# An antibody Fv against a bacterial DUF5615 protein

A tryptophan on one of the target's helices was the most distinctive residue of this site, offering a broad aromatic face amid many charged side chains. The target was a bacterial DUF5615 domain-containing protein, possibly one domain of it, and the binder was an antibody Fv. Every complex was a computed model, and every binding outcome a prediction drawn from those models.

Target sequence: MKFKLDEHLPVELLGELWARGQDADTVADEGMAGAPDAAILPRARDDGRILITMDKGIGDVREYPPELFGGIVLVRPPTSGRKAVQEFLRPRWDALIAHAQPGKLVVVTERGLRVR

Starting Fv: VH: EVQLQESGPSLVKPSQTLSLTCSVTGDSVTRHLWSWIRKFPGNKLEYMGYINVLGKTYYHPSLKSRISITRDTSKNQYYLQLNSVTTEDTATYYCARGRVLYWGQGTSVTVSS VL: DIVLTQSPATLSVTPGDSVSLSCRASQSVYASLHWYQQKSHESPRLLIKYASYRASGIPSRFSGSGSGTDFTLSINSVETEDFGMYFCQQNEDDSLTFGGGTKLEIK

Computed backbone of the complex, before any changes:
């Protein structure tokens, strides 16, 4: 699978995805730091990449219909510190990778994973 | 395969403007961030600046009054202009893609009377 | 700017030796630290990205470690083609600063 990390996610997550055989880059490394979601989502789709983000606004299916985009993973950890996000995702990568797909919204919380 | 090739004069006189071109093949200049870096005699590297996907630029503060980075999407090229050069601008100039750098071939520029 | 300090400036070794090169940052760059090799008359090439991940095609004798402010590039059993300059570079901020380099040379 190919992923793109939102610019606010820790860059350490790249290594965790690479260690699991996944391709990953970041919004910042693509030169799109500060770009609005309306520009980031089409670019990720066109690159064949699933966007991983913590921005709850991207989860609004009326504004960002999942079927129009390359796939979205919304990560909602109980706390959002740099280490907390890494610790939250570390046990959850296998399930996240298994359910992420183009045209779908996957929401990952401490209570579980939902595909919408 | 992505290839980056610098071109421009190898000799520039003091007070003139140095103009370099980076020609990109195998990728689109509009889809990435593009950088200029230089290496001085003595192996010191200096990051000069970038133009990003949105066309916004960053310039190193020490160069900000003299530097311009632009692109031409129809030619798939981007450019460096460095005004009012001195002998201290003598260096090998590199274009590069991204912030984890994929380097071009490099071009040697001497500033001398 | 984030200052990167590389040490030693020169490292003289015999092929087959194992070596470590140091890069220290003036403030935390987290994992945003990359290593490049530059041989004479060549462009720099990426060796290690994000502190510890080898770039495609880089031999397994190269490895990287560290986070925050202290980073190490290790070369197990140096080969004759490994001699040249090694630079670290950070991309935590837009200044994209480089270290001063370490020259790896034959003893």
């Amino acid at each position: 699978m190919k992923f793109k990390l939102d610019e606010h996610l820790p860059v350490e997550l790249l290594g965790e995805l690479w260690a699991r055989g996944q391709d990953a880059d970041t919004v910042a490394d693509e030169g799109m730091a500060g770009a609005p979601d309306a520009a980031i989502l089409p670019r990720a789709r066109d690159d064949g990449r699933i966007l991983i983000t913590m921005d709850k606004g991207i989860g609004d299916v009326r504004e960002y219909p999942p079927e129009l985009f390359g796939g979205i993973v919304l990560v909602r950890p109980p706390t959002s510190g740099r280490k907390a996000v890494q610790e939250f995702l570390r046990p959850r990568w296998d399930a996240l990778i298994a359910h992420a797909q183009p045209g779908k919204l996957v929401v990952v919380t401490e209570r579980g994973l939902r595909v919408r | 395969e992505v290839q980056l090739q610098e071109s421009g004069p190898s000799l520039v006189k003091p007070s003139q403007t140095l103009s370099l071109t980076c020609s990109v093949t195998g990728d689109s200049v509009t889809r990435h961030l593009w950088s200029w870096i230089r290496k001085f005699p003595g192996n010191k590297l200096e990051y000069m600046g970038y133009i990003n996907v949105l066309g916004k630029t960053y310039y190193h503060p020490s160069l900000k009054s003299r530097i311009s980075i632009t692109r031409d999407t129809s030619k798939n090229q981007y450019y460096l202009q460095l005004n009012s050069v001195t002998t201290e601008d003598t260096a090998t100039y590199y274009c590069a893609r991204g912030r984890v750098l994929y380097w071009g071939q490099g071009t040697s520029v001497t500033v001398s009377s | 700017d984030i200052v990167l300090t590389q040490s030693p400036a020169t490292l003289s070794v015999t092929p087959g030796d194992s070596v470590s090169l140091s890069c220290r940052a003036s403030q935390s760059v987290y994992a945003s630290l990359h290593w490049y090799q530059q041989k004479s008359h060549e462009s720099p090439r990426l060796l290690i990205k994000y502190a510890s991940y080898r770039a495609s095609g880089i031999p397994s004798r190269f490895s990287g470690s560290g986070s925050g402010t202290d980073f190490t590039l290790s070369i197990n059993s140096v080969e004759t083609e490994d001699f040249g300059m090694y630079f670290c570079q950070q991309n935590e901020d837009d200044s994209l600063t480089f270290g001063g380099g370490t020259k790896l040379e034959i003893k």

Numbering runs sequentially along each chain, without an antibody scheme. Binder residues are marked heavy-chain or light-chain, and unmarked residues belong to the target. Each variant was made from, and compared with, the parent sequence, meaning the best design up to that point.

## The Trp18 helix and the Gly31 loop

The first variant had arginine in place of light-chain Tyr50 and asparagine in place of light-chain Tyr53, both in CDR-L2. The former tyrosine had rested against Val11, Leu14 and Trp18 and hydrogen-bonded to Asp29, while the latter had covered Gly15 and Trp18. The variant was far inferior by the score and could not be placed reliably. Stripping two rings from a largely nonpolar patch was a plausible cause, though their shares could not be separated.

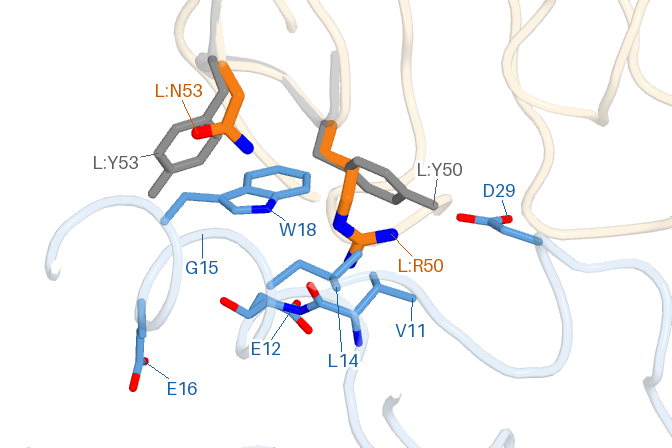
Arginine at light-chain 50 and asparagine at light-chain 53, laid onto the parent pose near Val11, Leu14, Trp18 and Asp29, with old side chains gray, new ones orange and target residues blue. The close-ups each come from a single predicted structure, whose polar contacts are dashed; only those that persist from model to model count as bonds in the text.

Histidine was next put in place of heavy-chain Asn52, a CDR-H2 residue that lay against Gly31 and hydrogen-bonded to its backbone. By the score this was far inferior, and the model settled on no dependable arrangement. A backbone hydrogen bond demands precise geometry, which the bulkier ring probably could not reproduce.

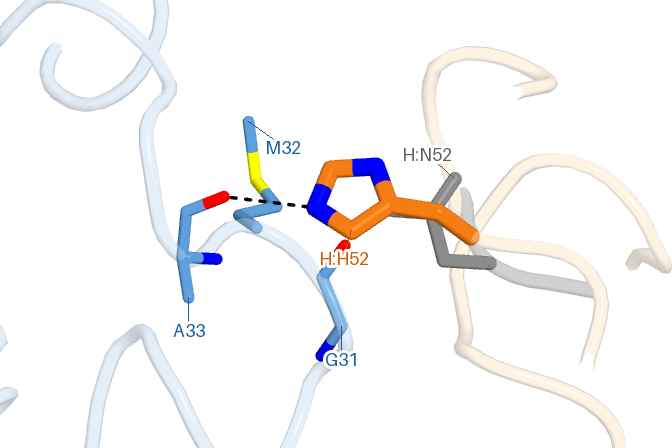
Histidine in place of heavy-chain Asn52, beside Gly31, Met32 and Ala33.

Isoleucine in place of heavy-chain Leu54, which touched Ala35, was combined with serine in place of light-chain Tyr30, which leaned on Arg82. The pair proved far inferior by the score, with the binding mode left uncertain. Serine could hardly replace a ring stacked against arginine, but the isoleucine may also have contributed.

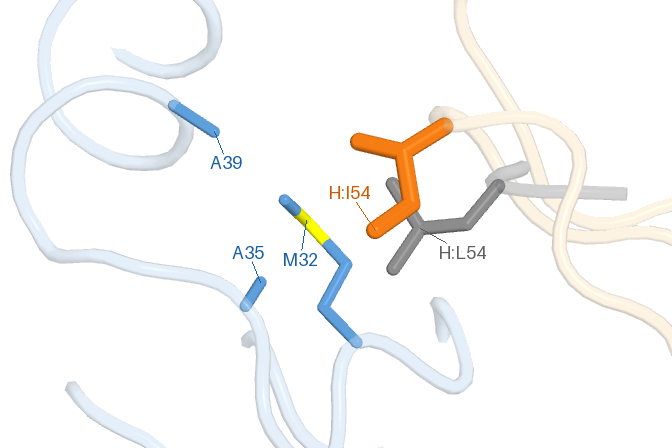
Isoleucine in place of heavy-chain Leu54, near Met32, Ala35 and Ala39.

In CDR-L1, tyrosine was tried in place of light-chain Ala31, whose methyl group met Glu12. The score marked it far inferior, and no trustworthy complex emerged. So close to the helix, there may have been room for only a small side chain.

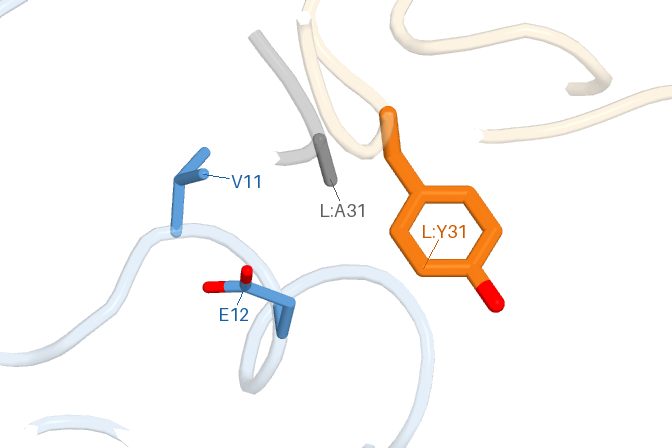
Tyrosine in place of light-chain Ala31, next to Val11 and Glu12.

Another variant carried threonine in place of light-chain Tyr53, the ring over Gly15 and Trp18, and arginine in place of light-chain Asn91, which only grazed Asp29 from CDR-L3. It was far inferior by the score, and its placement was unreliable. Lost aromatic cover or crowding by the arginine could each have been responsible.

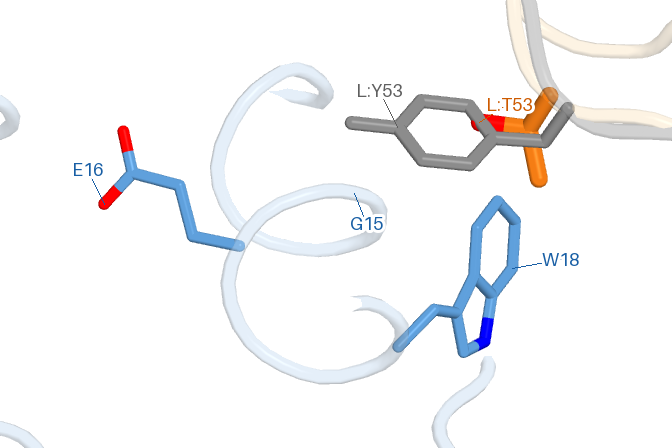
Threonine at light-chain 53, laid onto the parent pose beside Gly15, Glu16 and Trp18.

Tyrosine in place of heavy-chain Arg31 was paired with arginine in place of light-chain Tyr50. The original CDR-H1 arginine had formed a salt bridge with Asp47 and a backbone hydrogen bond to the like-charged Arg43, and the original tyrosine had spanned Val11, Leu14, Trp18 and Asp29. Again the result was far inferior by the score, without a credible pose. Arginine might have paired with Asp29, but it was probably a poor match for the nonpolar residues nearby.

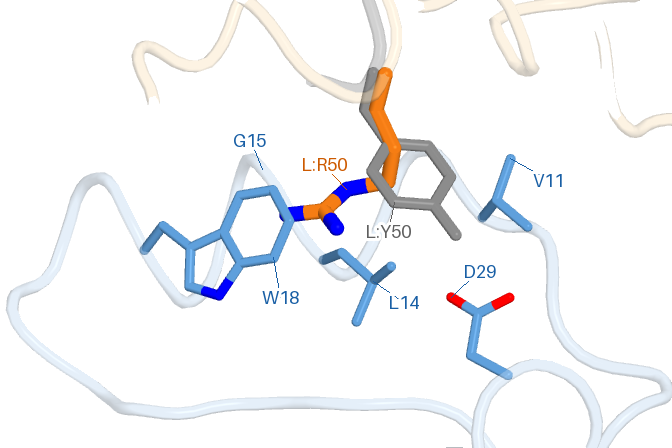
Arginine at light-chain 50, laid onto the parent pose among Val11, Leu14, Trp18 and Asp29.

## The heavy-chain loops, from Ala28 to Asp47

Aspartate was introduced in place of heavy-chain Leu54, the CDR-H2 residue resting on Ala35. This variant was superior by the score and became the parent sequence. The aspartate made no persistent contact with the target, so the contacts did not explain the gain. One possibility was that a position near the edge suited a water-compatible side chain.

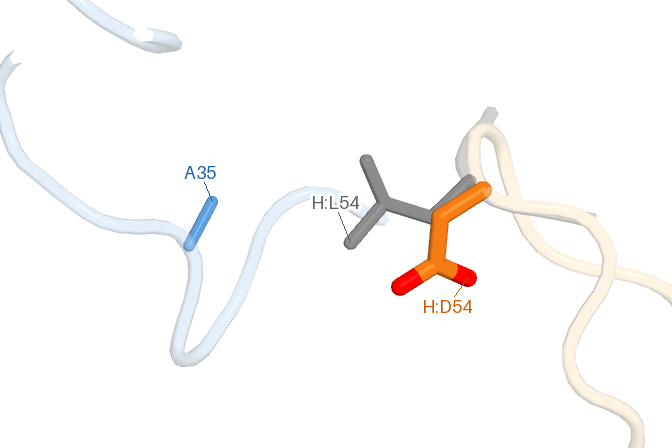
Aspartate in place of heavy-chain Leu54, shown with Ala35.

On this background came aspartate in place of heavy-chain Arg31 and serine in place of heavy-chain Val53. The arginine had bridged to Asp47 and lain against Arg43 with a backbone hydrogen bond, and the valine had touched Gly31. The combination was far inferior by the score and had no well-defined pose. A carboxylate facing Asp47 may have been repelled, although the serine also removed nonpolar surface.

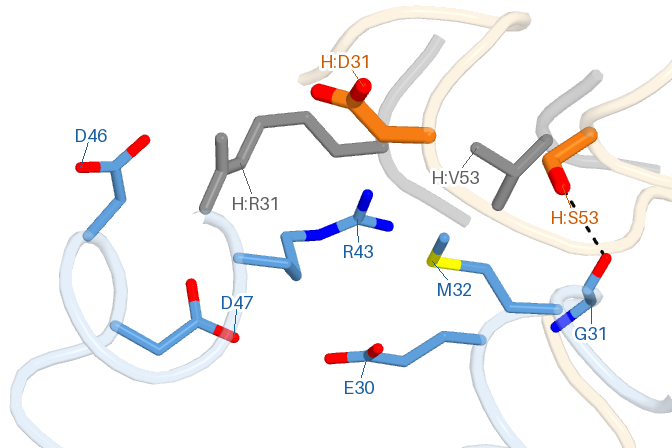
Aspartate at heavy-chain 31 and serine at heavy-chain 53, with Glu30, Gly31, Arg43 and Asp47.

Isoleucine in place of heavy-chain Arg99 altered the CDR-H3 residue that lay against Asp29 and, in the starting model, had formed a salt bridge with it. The outcome was far inferior by the score, with the docking left in doubt. A branched hydrocarbon presumably offered the carboxylate neither countercharge nor hydrogen bonds.

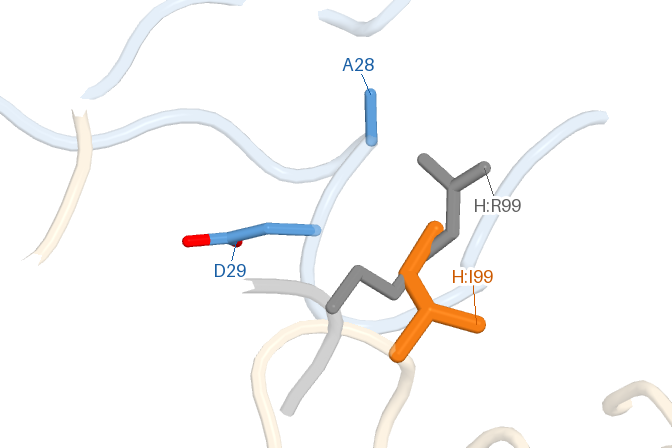
Isoleucine in place of heavy-chain Arg99, near Ala28 and Asp29.

Tryptophan in place of heavy-chain Asn52, the partner of the Gly31 backbone, was tested with arginine in place of light-chain Tyr50, the ring between the nonpolar patch and Asp29. By the score the variant was far inferior, and it yielded no convincing complex. Either mutation could have sufficed, since each removed both a hydrogen bond and a close fit.

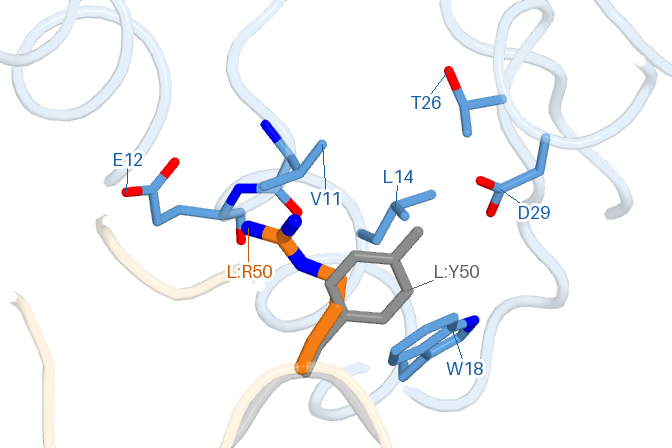
Arginine at light-chain 50, laid onto the parent pose near Val11, Leu14, Trp18, Thr26 and Asp29.

Leucine in place of heavy-chain Val53 added one carbon to a side chain that touched Gly31. It was far inferior by the score. The leucine still met Gly31 and also reached Met32, so the contacts gave no clear reason for the loss. More nonpolar contact with this loop was evidently no advantage in itself.

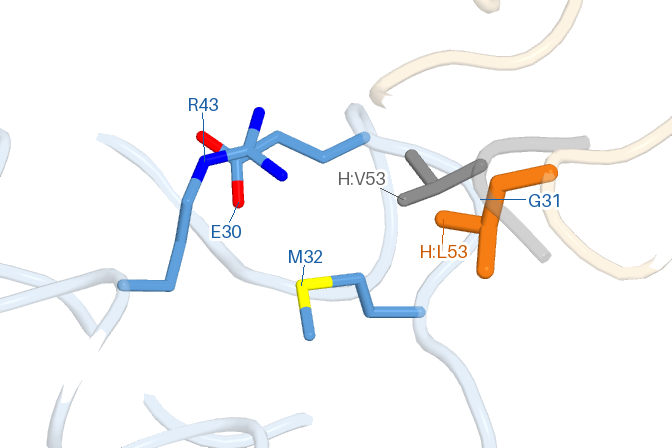
Leucine in place of heavy-chain Val53, with Glu30, Gly31, Met32 and Arg43.

## The light-chain rim around Trp18

Tyrosine was put in place of light-chain Lys49, a framework residue lying against Trp18. The score rated this far inferior, and the Fv found no secure position. Lysine can lay its flexible chain and positive charge along an indole, whereas a rigid ring may have crowded the neighboring tyrosines.

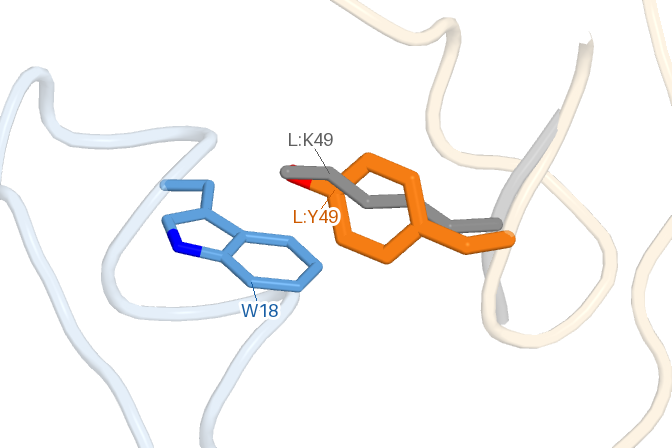
Tyrosine at light-chain 49, laid onto the parent pose beside Trp18.

Tyrosine in place of heavy-chain Val53, at Gly31, was joined by glutamine in place of light-chain Tyr30, at Arg82. This variant was far inferior by the score, and its geometry could not be trusted. Loss of the ring against Arg82 was a possible cause, inseparable here from the heavy-chain mutation.

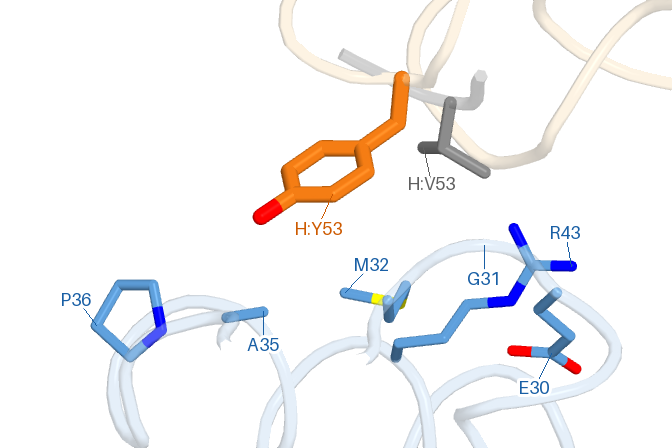
Tyrosine in place of heavy-chain Val53, near Glu30, Gly31, Met32 and Arg43.

Asparagine in place of light-chain Ala31, which met Glu12, accompanied leucine in place of light-chain Tyr53. In this parent the tyrosine covered Gly15 and Trp18 and also hydrogen-bonded to the Gly15 backbone. The pair came out far inferior by the score, with no reliable binding mode. Leucine lacked both the flat face and the hydroxyl, and asparagine may have been too large for its spot.

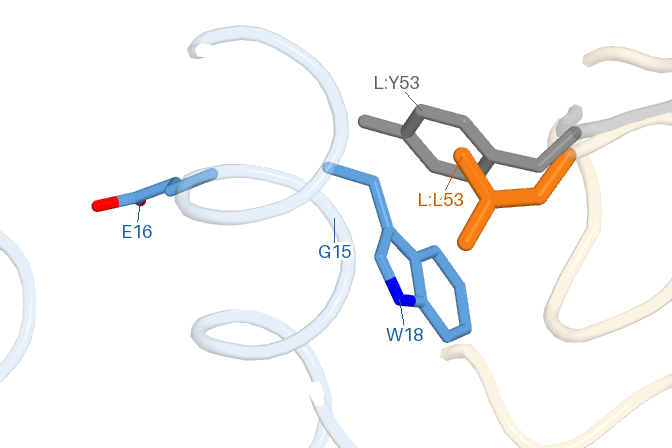
Leucine at light-chain 53, laid onto the parent pose with Gly15, Glu16 and Trp18.

## Around Glu30, Asp47 and Asp29

The next variant had tyrosine in place of heavy-chain His32, which had only brushed Glu30 and Arg43, and arginine in place of heavy-chain Val53, which had touched Gly31. It was superior by the score and took over as the parent sequence. The tyrosine held no lasting target contact. The arginine formed salt bridges with Glu30 and Asp47 and lay against Arg43, despite the nearby positive charges of that residue and Lys4.

The surroundings shifted too. Heavy-chain Asp54 now bridged to Arg43, heavy-chain Leu33 met Glu30, and heavy-chain Arg31 left Arg43. This network of complementary charges was the likely benefit, although neither mutation was tested alone.

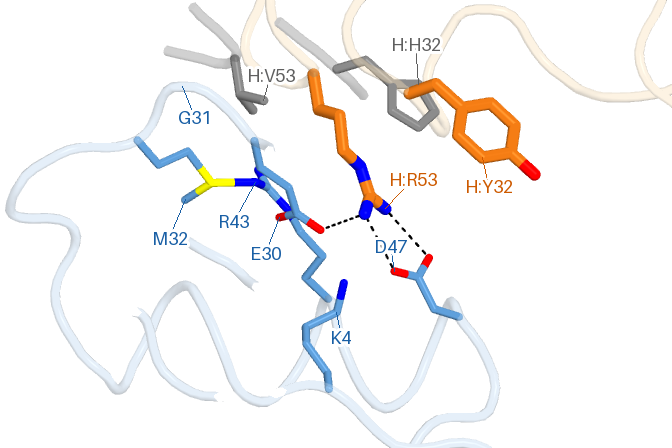
Arginine at heavy-chain 53 and tyrosine at heavy-chain 32, with Lys4, Glu30, Gly31, Arg43 and Asp47.

Serine was then tried in place of heavy-chain Arg31, whose remaining contact was the salt bridge to Asp47. The variant was about equal by the score, and the parent was retained. Serine made no steady contact, which suggested that this bridge was dispensable, perhaps because heavy-chain Arg53 also engaged Asp47.

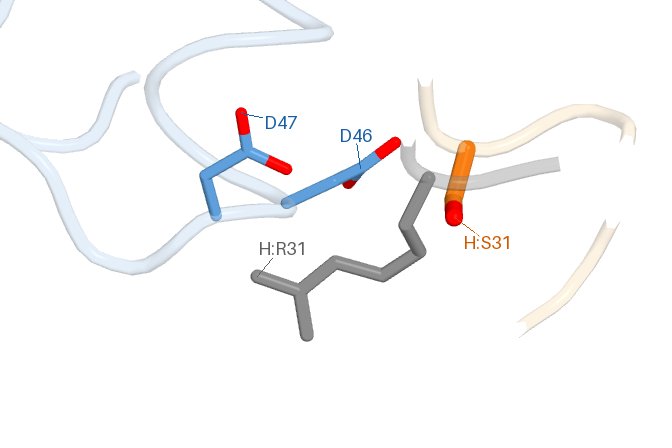
Serine in place of heavy-chain Arg31, near Asp46 and Asp47.

Tyrosine in place of heavy-chain Arg53 was combined with valine in place of heavy-chain Arg99. The first arginine had bridged Glu30 and Asp47, and the second had bridged Asp29 and hydrogen-bonded to the Ala28 backbone. The result was inferior by the score. Tyrosine settled on Gly31 and Met32, while valine scarcely reached Ala28 and Asp29. Heavy-chain Asp54 lost its bridge to Arg43, and light-chain Asn91 lost a hydrogen bond to Asp29. New links from heavy-chain Arg31 to Glu30 and from heavy-chain Thr30 to Arg43 apparently did not make up for the lost charge pairs.

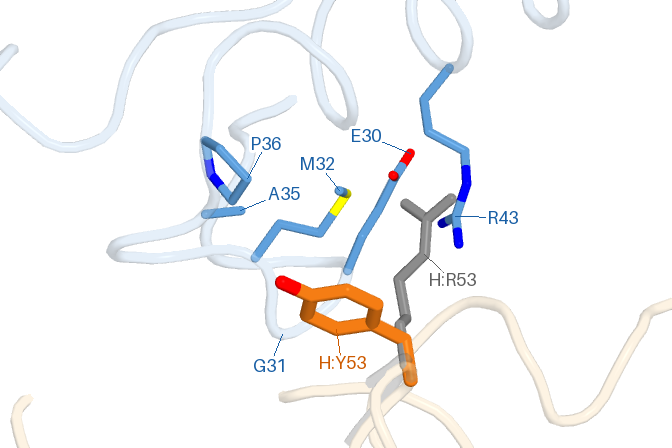
Tyrosine in place of heavy-chain Arg53, with the old binder laid onto the new pose near Glu30, Gly31, Met32 and Arg43.

Glycine in place of light-chain Tyr30, the partner of Arg82, came with phenylalanine in place of light-chain Tyr50, which contacted Val11, Leu14, Trp18 and Asp29. By the score this was far inferior, and the pose became uncertain. Phenylalanine kept the ring but lacked the hydroxyl for Asp29, and glycine removed a whole side chain, so either loss might have mattered.

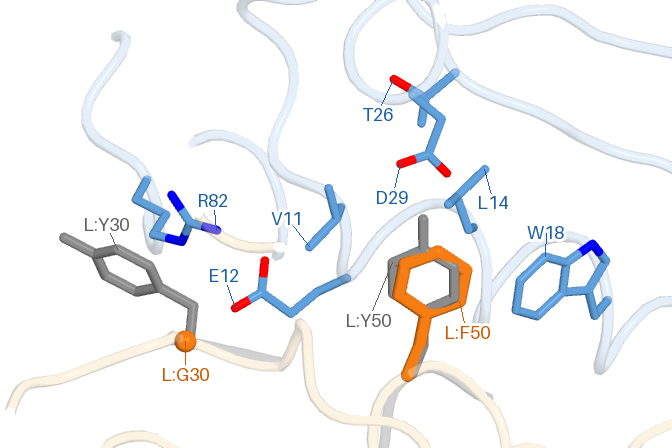
Phenylalanine at light-chain 50 and glycine at light-chain 30, laid onto the parent pose with Val11, Leu14, Trp18, Asp29 and Arg82.

## The interface as a whole

The best design carried three heavy-chain mutations: tyrosine in place of His32, arginine in place of Val53 and aspartate in place of Leu54. It was far superior by the score to the starting Fv, although its predicted interface was only moderately confident.

Final Fv: VH: EVQLQESGPSLVKPSQTLSLTCSVTGDSVTRYLWSWIRKFPGNKLEYMGYINRDGKTYYHPSLKSRISITRDTSKNQYYLQLNSVTTEDTATYYCARGRVLYWGQGTSVTVSS VL: DIVLTQSPATLSVTPGDSVSLSCRASQSVYASLHWYQQKSHESPRLLIKYASYRASGIPSRFSGSGSGTDFTLSINSVETEDFGMYFCQQNEDDSLTFGGGTKLEIK

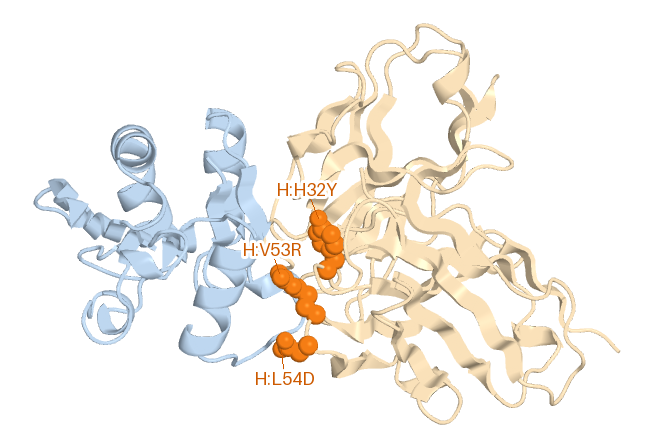
The whole final complex, with the target pale blue, the binder pale orange and the side chains that differ from the start as orange spheres.

On the helical face, the predictions favored the original light chain: Tyr50 and Tyr53 with Lys49 around the target's Trp18, a small Ala31 against the target's Glu12, and Tyr30 against the target's Arg82. Evidence for the three tyrosines came only from paired mutations.

On the polar side, they favored complementary charges and hydrogen bonds. Asp29 was met by heavy-chain Arg99 and by light-chain Tyr50 and Asn91, and the Gly31 backbone by the compact amide of heavy-chain Asn52. Heavy-chain Arg53 served Glu30 and Asp47, and heavy-chain Asp54 served Arg43, while heavy-chain position 31 then tolerated serine.

The predictions argued against bulky rings at light-chain 31 and 49 or heavy-chain 52, against giving up the light-chain tyrosines, and against nonpolar side chains at heavy-chain 53 and 99, where arginine could reach the target's carboxylates.